A methionine sits on a helix at the middle of this binding site, with a histidine and an aspartate about a turn away and arginines toward the edge. The target is a transposase IS200-like domain-containing protein from an unclassified Pseudofrankia, possibly one domain of it. The binder is a nanobody.

Target: MAGGVWVLIGRADRLLAGSGRPETSVEDYRRVWAAFGRFCDRVGVVEPVPDHIAMFLIDDGADVRALTAWQRFKRRAVTCLFAIDETGVFPGPVRTKKQSGVPAQFAGEFGLRSA

Starting nanobody: QVQLVESGGGLVQAGGSLRLSCAASGLTSSNYAAGWFRQAPGKEREFVAAISSRGITVYADSVKGRFTISRDNSKNTQYLQMNSLKPEDTAVYYCAALELDPDDPDNFYLYWGQGTQVTVSS

Modelled complex:
Amino acid sequence: MAGGVWVLIGRADRLLAGSGRPETSVEDYRRVWAAFGRFCDRVGVVEPVPDHIAMFLIDDGADVRALTAWQRFKRRAVTCLFAIDETGVFPGPVRTKKQSGVPAQFAGEFGLRSA
Amino acid sequence: QVQLVESGGGLVQAGGSLRLSCAASGLTSSNYAAGWFRQAPGKEREFVAAISSRGITVYADSVKGRFTISRDNSKNTQYLQMNSLKPEDTAVYYCAALELDPDDPDNFYLYWGQGTQVTVSS
Repeated sequence: MAGGVWVLIGRADRLLAGSGRPETSVEDYRRVWAAFGRFCDRVGVVEPVPDHIAMFLIDDGADVRALTAWQRFKRRAVTCLFAIDETGVFPGPVRTKKQSGVPAQFAGEFGLRSA
Repeated sequence: QVQLVESGGGLVQAGGSLRLSCAASGLTSSNYAAGWFRQAPGKEREFVAAISSRGITVYADSVKGRFTISRDNSKNTQYLQMNSLKPEDTAVYYCAALELDPDDPDNFYLYWGQGTQVTVSS
């Protein structure tokens, strides 16, 4: 799909490579973005909008009332695509909320895919 | 305050058709994913169908080809056309809306209707 989701994923991948994130995190982003792109292709989405994140998760079998840690990462990873589209930069790993006491153990969730 | 109001449930014979409607109020835009879930007695609530603000649809395998979801964004109303109904489609049907938090894209607001009973007799 020219000029659509795959072009955005390509731009995001370039920015991710320069972001300084660990290689395991980089691979997790790439895996999720590829899955999102394939979802968009299958359902006929060329230019996704934010509510397609919910559609992607539901299609993958998520209970949107009780997302798993991996599903929360999927949501975040696709949200990064929209942020890159709007701002031109890969969002930092720092949460924007004032209570940024995200437990350190949450960072390990990005390795769940290898299990 | 967001409210979802379902209508169109009832009793129908197997092989019949039924059309559900869900009107949303209190939403300021149509930028949300709309959908239907159902819950049969003794079972977990399960996904049925969803439609994006751009008209993109996703269906559970059990209803694909028989059910059609649609929406009218100007009225914030979604519809579920249910054809070729089977007794196993008997459930309380809940409409839902997932609205992305405009201030935190990592968060969704999830809204539910109160449910409408669909009963399919053999």

All structures and binding outcomes here are computed, and none has been tested experimentally. Numbering is sequential along each chain, with no antibody scheme. Substitutions are always in the nanobody, and each design is built on and compared with the incumbent, the best design so far.

## S53W/R54D

In CDR2, Ser53 hydrogen-bonds to target Asp51, and Arg54 lies against target Val49 and His52. What does S53W/R54D do?

It is expected to reduce affinity. Trp53 keeps only the backbone bond to Asp51. Asp54 bonds to His52, but the pose shifts and binder Ser52 loses its own bond there. Acid placed near Asp51 may contribute, though neither substitution is isolated.

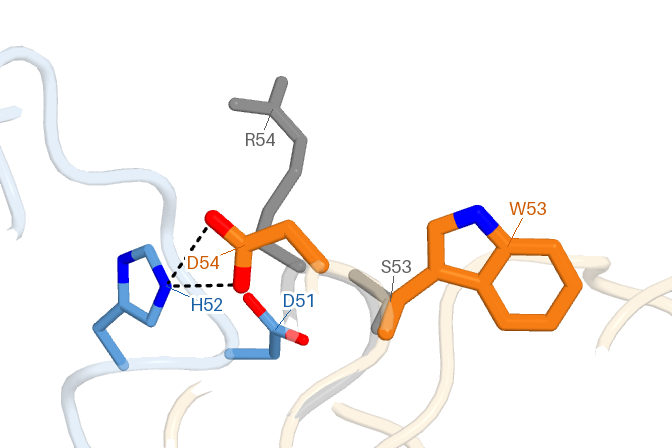
S53W/R54D by target Asp51 and His52, with old side chains gray, new ones orange and the target blue. Each close-up shows one of several predicted models, with close polar atoms joined by dashes; only those that persist from model to model count as bonds in the text.

## F108P

Phe108 in CDR3 rests on target Ile53, Ala54 and Arg75. How does F108P fare?

Computed binding goes down sharply, and no reliable pose emerges. Proline probably both sacrifices the ring's packing and constrains the loop.

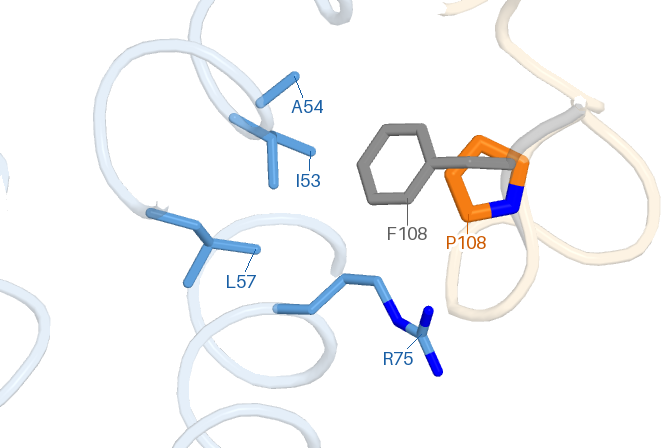
F108P by target Ile53, Ala54, Leu57 and Arg75.

## F108I

What happens when F108I puts a branched side chain against the same three residues?

The design is less likely to bind, by the model. Ile108 keeps Arg75 and gains a backbone bond to target Gly111, but leaves Ile53 and Ala54. Elsewhere, binder Ala33 bonds to Asp51 while Arg54 leaves His52. Branching next to the backbone may fit poorly here.

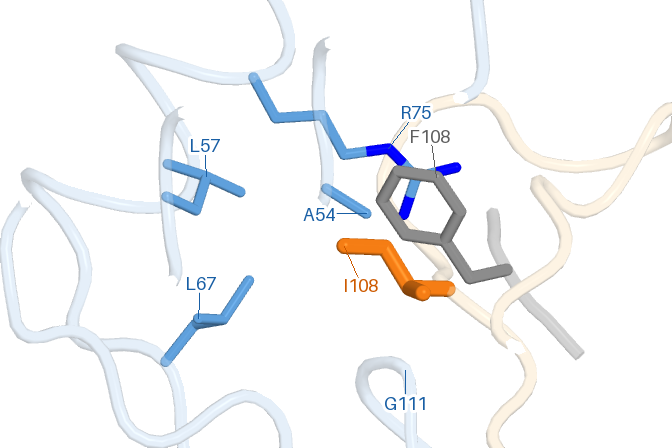
F108I by target Ala54, Leu57, Arg75 and Gly111.

## Y32N/S53T

Tyr32 in CDR1 only grazes target Asp51, which Ser53 bonds to twice. What follows from Y32N/S53T?

The pair is predicted to diminish binding greatly, leaving the pose uncertain. Threonine retains a hydroxyl, so the contacts offer no clear explanation.

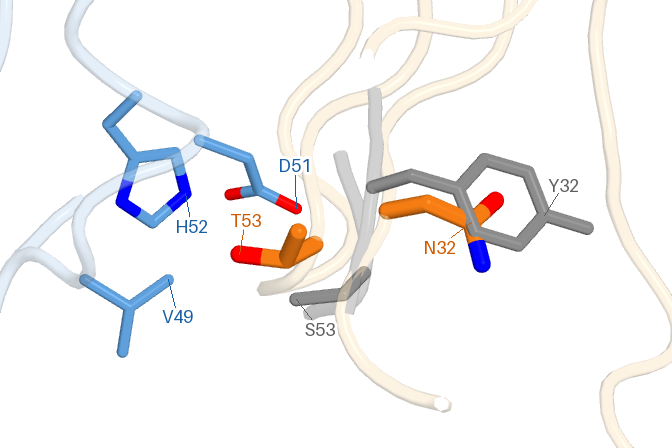
Y32N/S53T by target Val49, Asp51 and His52.

## N31D/R54K

Asn31 in CDR1 brushes target Asp51, and Arg54 leans on Val49 and His52. How does N31D/R54K compare?

Computed binding falls steeply, with no dependable pose. Asp31 might repel Asp51, but the lysine could also be responsible.

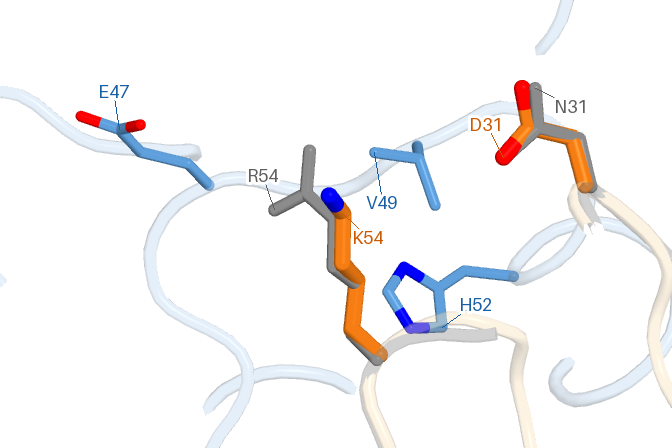
N31D/R54K by target Glu47, Val49 and His52.

## S52F

Ser52 in CDR2 hydrogen-bonds to target His52 and touches Met55. What is the effect of S52F?

The model finds binding far less likely and cannot place the nanobody with confidence. Phenylalanine removes the hydroxyl and probably crowds a tight spot.

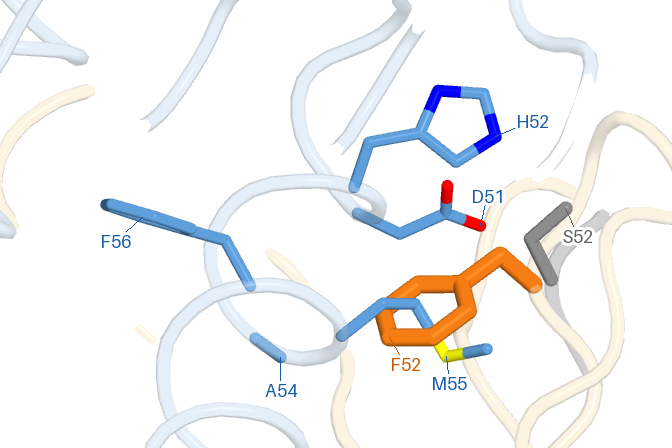
S52F by target Asp51, His52 and Met55.

## L98P

Leu98 in CDR3 contacts target Ala54 and Val64. Where does L98P lead?

A large loss of affinity is expected, and no convincing pose forms. Proline likely gives up leucine's nonpolar reach and may distort the base of the loop.

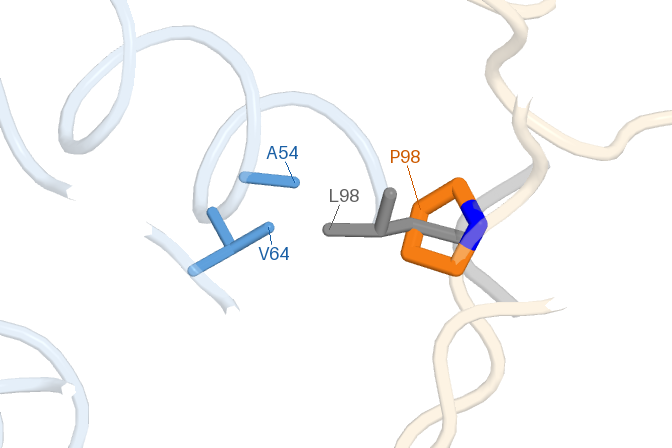
L98P by target Ala54 and Val64.

## F108Y/L110V

In CDR3, Phe108 covers target Ile53, Ala54 and Arg75, while Leu110 meets Arg65. What does F108Y/L110V change?

Computed binding stays about level, so the incumbent remains. In a shifted pose, Tyr108 keeps Arg75 and bonds to the backbone of target Pro50, while Val110 has no lasting contact. Gains and losses may cancel.

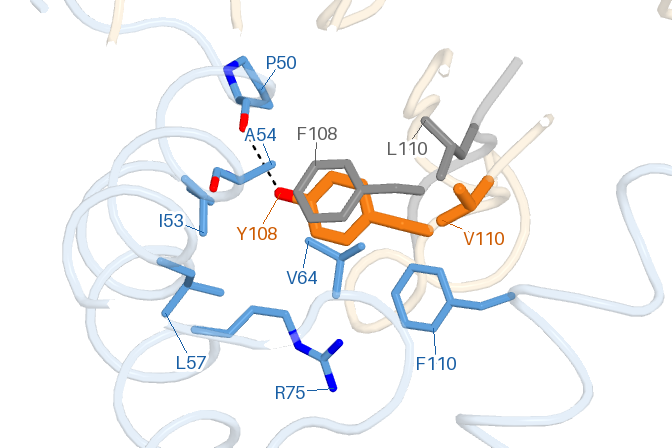
F108Y/L110V by target Pro50, Ile53, Ala54 and Arg75.

## F108L

How does F108L, with leucine replacing the ring against target Ile53, Ala54 and Arg75, turn out?

Predicted affinity is essentially unchanged, and Phe108 stays. The pose moves, Leu108 finds target Val64, and binder Ala33 reaches Met55. A ring thus seems dispensable, and leucine, branching farther out than isoleucine, may adapt more easily.

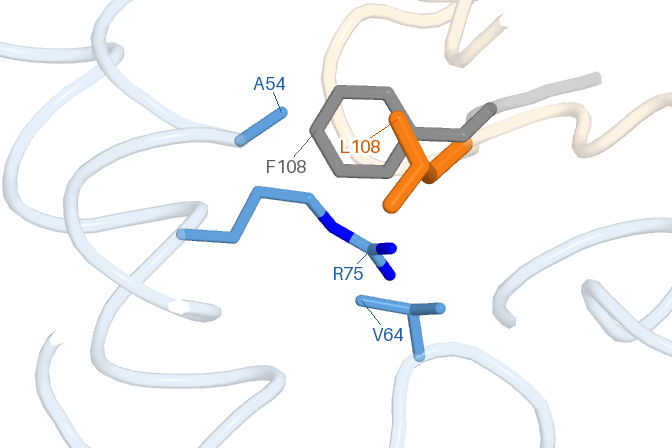
F108L by target Ala54, Val64 and Arg75.

## V58Y

Val58 in CDR2 nestles among target Phe39, Met55 and Asp59. What comes of V58Y?

It is predicted to diminish binding severely, and the pose is unresolved. Tyrosine is probably too large for this space.

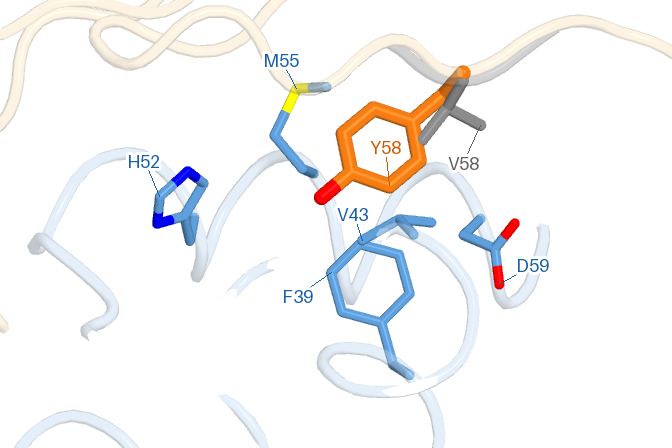
V58Y by target Phe39, Met55 and Asp59.

## R54I/L100F

Arg54 touches target Val49 and His52, and Leu100 in CDR3 touches Pro50. How does R54I/L100F perform?

The pair is expected to enhance affinity and becomes the incumbent. As the pose shifts, Ile54 settles on His52 and Phe100 spans target Pro50, Ile53 and Thr79. Binder Ala33 gains Met55, and Ser52 adds packing against His52. Broader nonpolar contact is a plausible cause, but the credit cannot be divided.

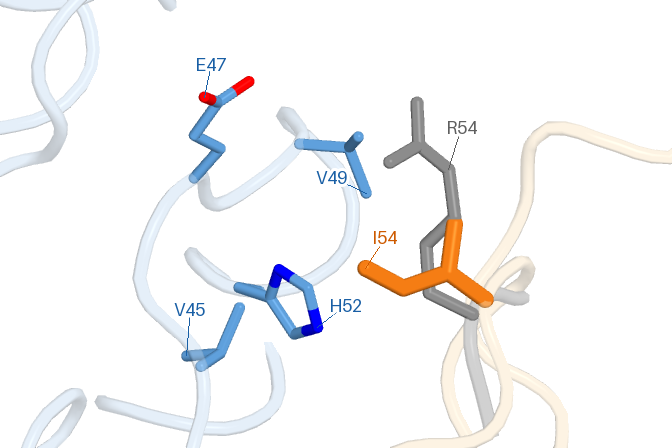
R54I by target Val45, Glu47, Val49 and His52.

## S53K/I56V

Ser53 bonds to target Asp51, while Ile56 in CDR2 covers target Val43, Val45 and His52. What does S53K/I56V bring?

Computed binding drops far below the incumbent's, without a trustworthy pose. Lysine could in principle pair with Asp51, and valine may fall short of the nonpolar patch, but their separate effects are unknown.

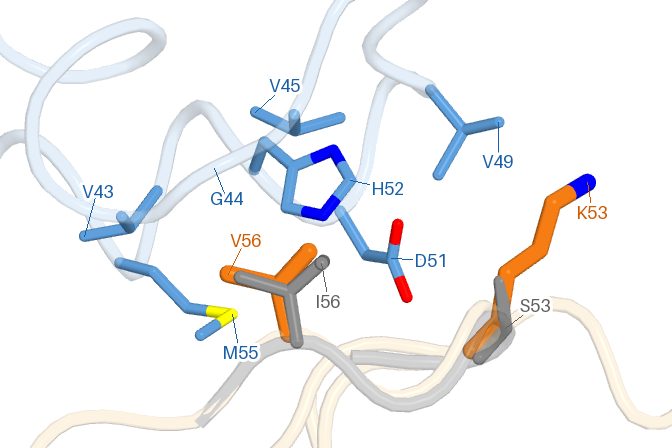
S53K/I56V by target Val43, Val45, Asp51 and His52.

## I54T

The incumbent's Ile54 rests on target His52. What happens with I54T?

Binding becomes less likely, by the model. Thr54 hydrogen-bonds to His52, but the pose shifts and binder Ser52 stops packing there. As with Asp54, a new bond accompanies a loss, suggesting that nonpolar contact suits this position better.

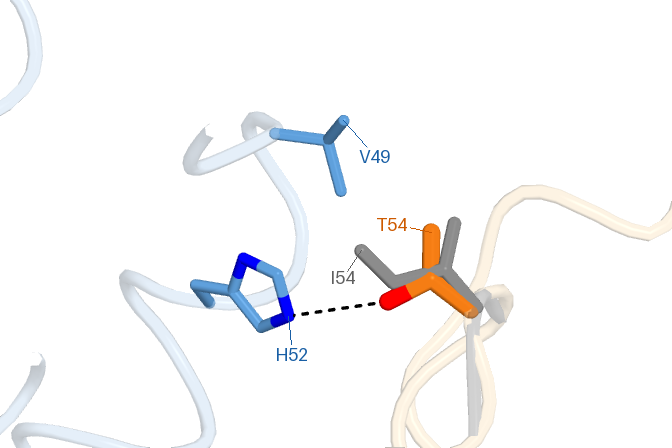
I54T by target Val49 and His52.

## Y32K

Tyr32 makes only glancing contact with target Asp51. How does Y32K fare?

It is expected to reduce affinity greatly, and no firm pose appears. So faint a contact does not explain this. Both designs that replace Tyr32 lose their pose, so the ring may support the nanobody's own loops.

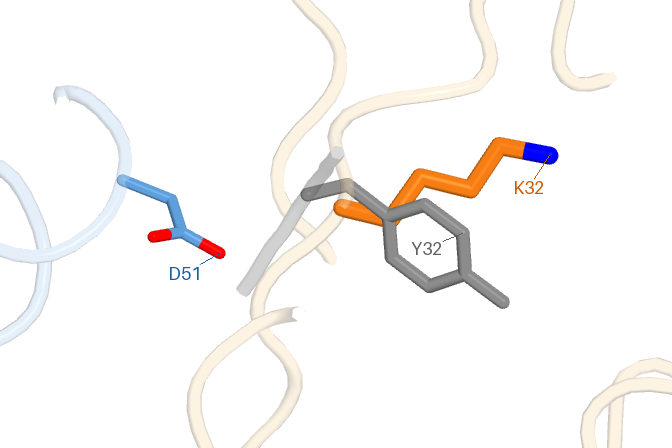
Y32K by target Asp51.

## S52P/L98R

Ser52 engages target His52 and Met55, and Leu98 meets Ala54 and Val64. What is the result of S52P/L98R?

Computed binding goes down heavily, with no credible pose. Proline removes a hydrogen-bonding hydroxyl, and arginine brings charge to a nonpolar patch. Either might suffice.

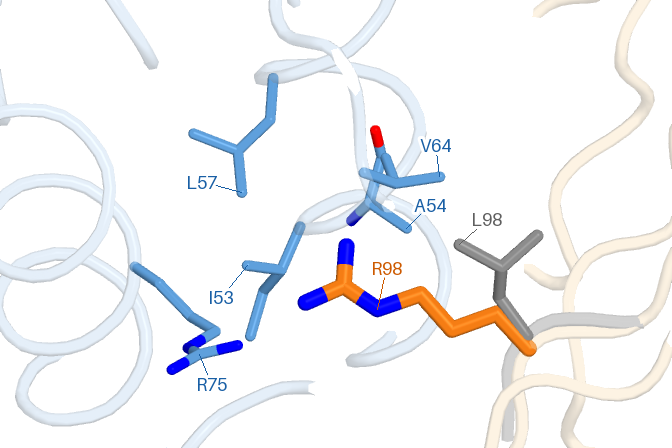
L98R by target Ala54, Leu57, Val64 and Arg75.

## V58I

Binder Val58 contacts target Phe39, Met55 and Asp59. What does V58I do?

It is predicted to boost binding and joins R54I/L100F in the incumbent. The isoleucine keeps all three contacts and also reaches the target's Ile58, although binder Ile56 loses His52. One extra carbon seems to fill a space too small for tyrosine.

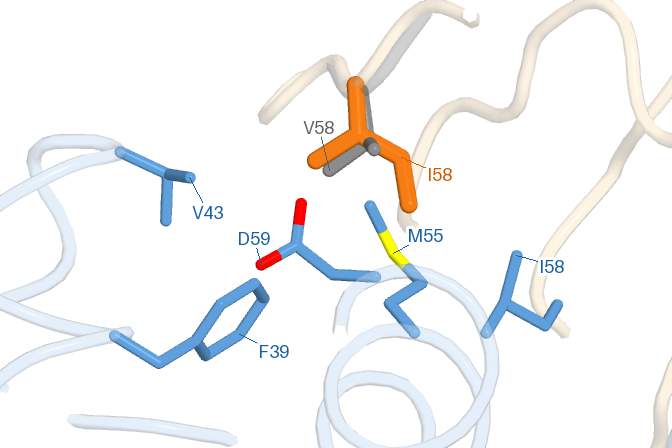
V58I by target Phe39, Met55, Ile58 and Asp59.

## S53R

Ser53 holds target Asp51 through both backbone and side chain. How does S53R compare?

Computed binding hardly moves, and the incumbent stands. Arg53 keeps the backbone bond, forms a salt bridge with Asp51 and lies against target Val49. Binder Ser52 gains Asp51, and Ile56 regains His52. The cost of ordering and desolvating arginine may offset these gains.

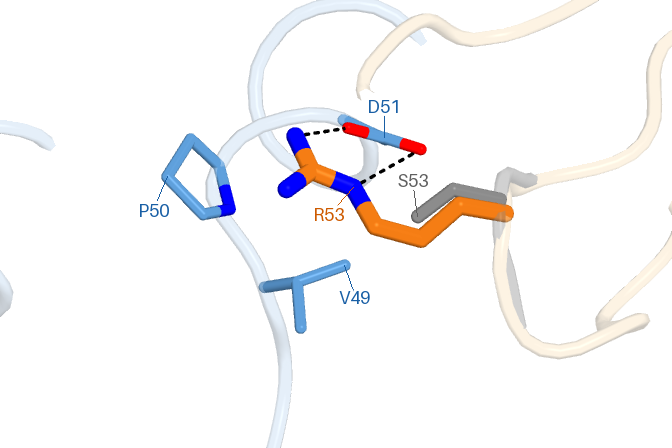
S53R by target Val49, Pro50 and Asp51.

## What the target wants

The best design carries R54I/V58I/L100F. It has a confidently modelled interface and is far more likely to bind than the starting nanobody, by the model.

Final nanobody: QVQLVESGGGLVQAGGSLRLSCAASGLTSSNYAAGWFRQAPGKEREFVAAISSIGITIYADSVKGRFTISRDNSKNTQYLQMNSLKPEDTAVYYCAALEFDPDDPDNFYLYWGQGTQVTVSS

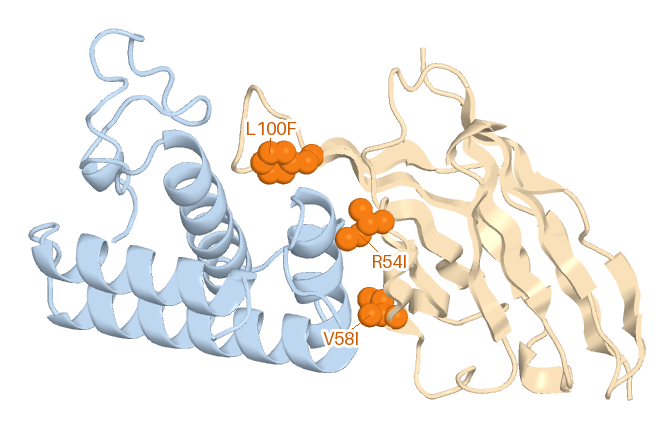
The final complex, with the target pale blue, the nanobody pale orange and substituted side chains as orange spheres.

The predictions favor close nonpolar packing around the target helix that carries Met55. In CDR2, they favor isoleucine at 54 against His52 and at 58 against Phe39, Met55 and the target's Ile58, with Ile56 covering Val43 and Val45. In CDR3, they favor Leu98 on Ala54 and Val64, Phe100 on Pro50 and Ile53, and Phe108 reaching Arg75, although leucine does about as well at 108.

The favored polar anchors are a small Ser52 bonded to target His52 and serine or arginine at 53 bonded to Asp51. In the final model, binder Asp106 also forms a salt bridge with target Arg76.

The predictions argue against aromatic bulk at 52 or 58, proline at 98 or 108, isoleucine at 108, threonine in place of Ile54, and replacing Tyr32. An added hydrogen bond or salt bridge does not by itself promise higher predicted affinity.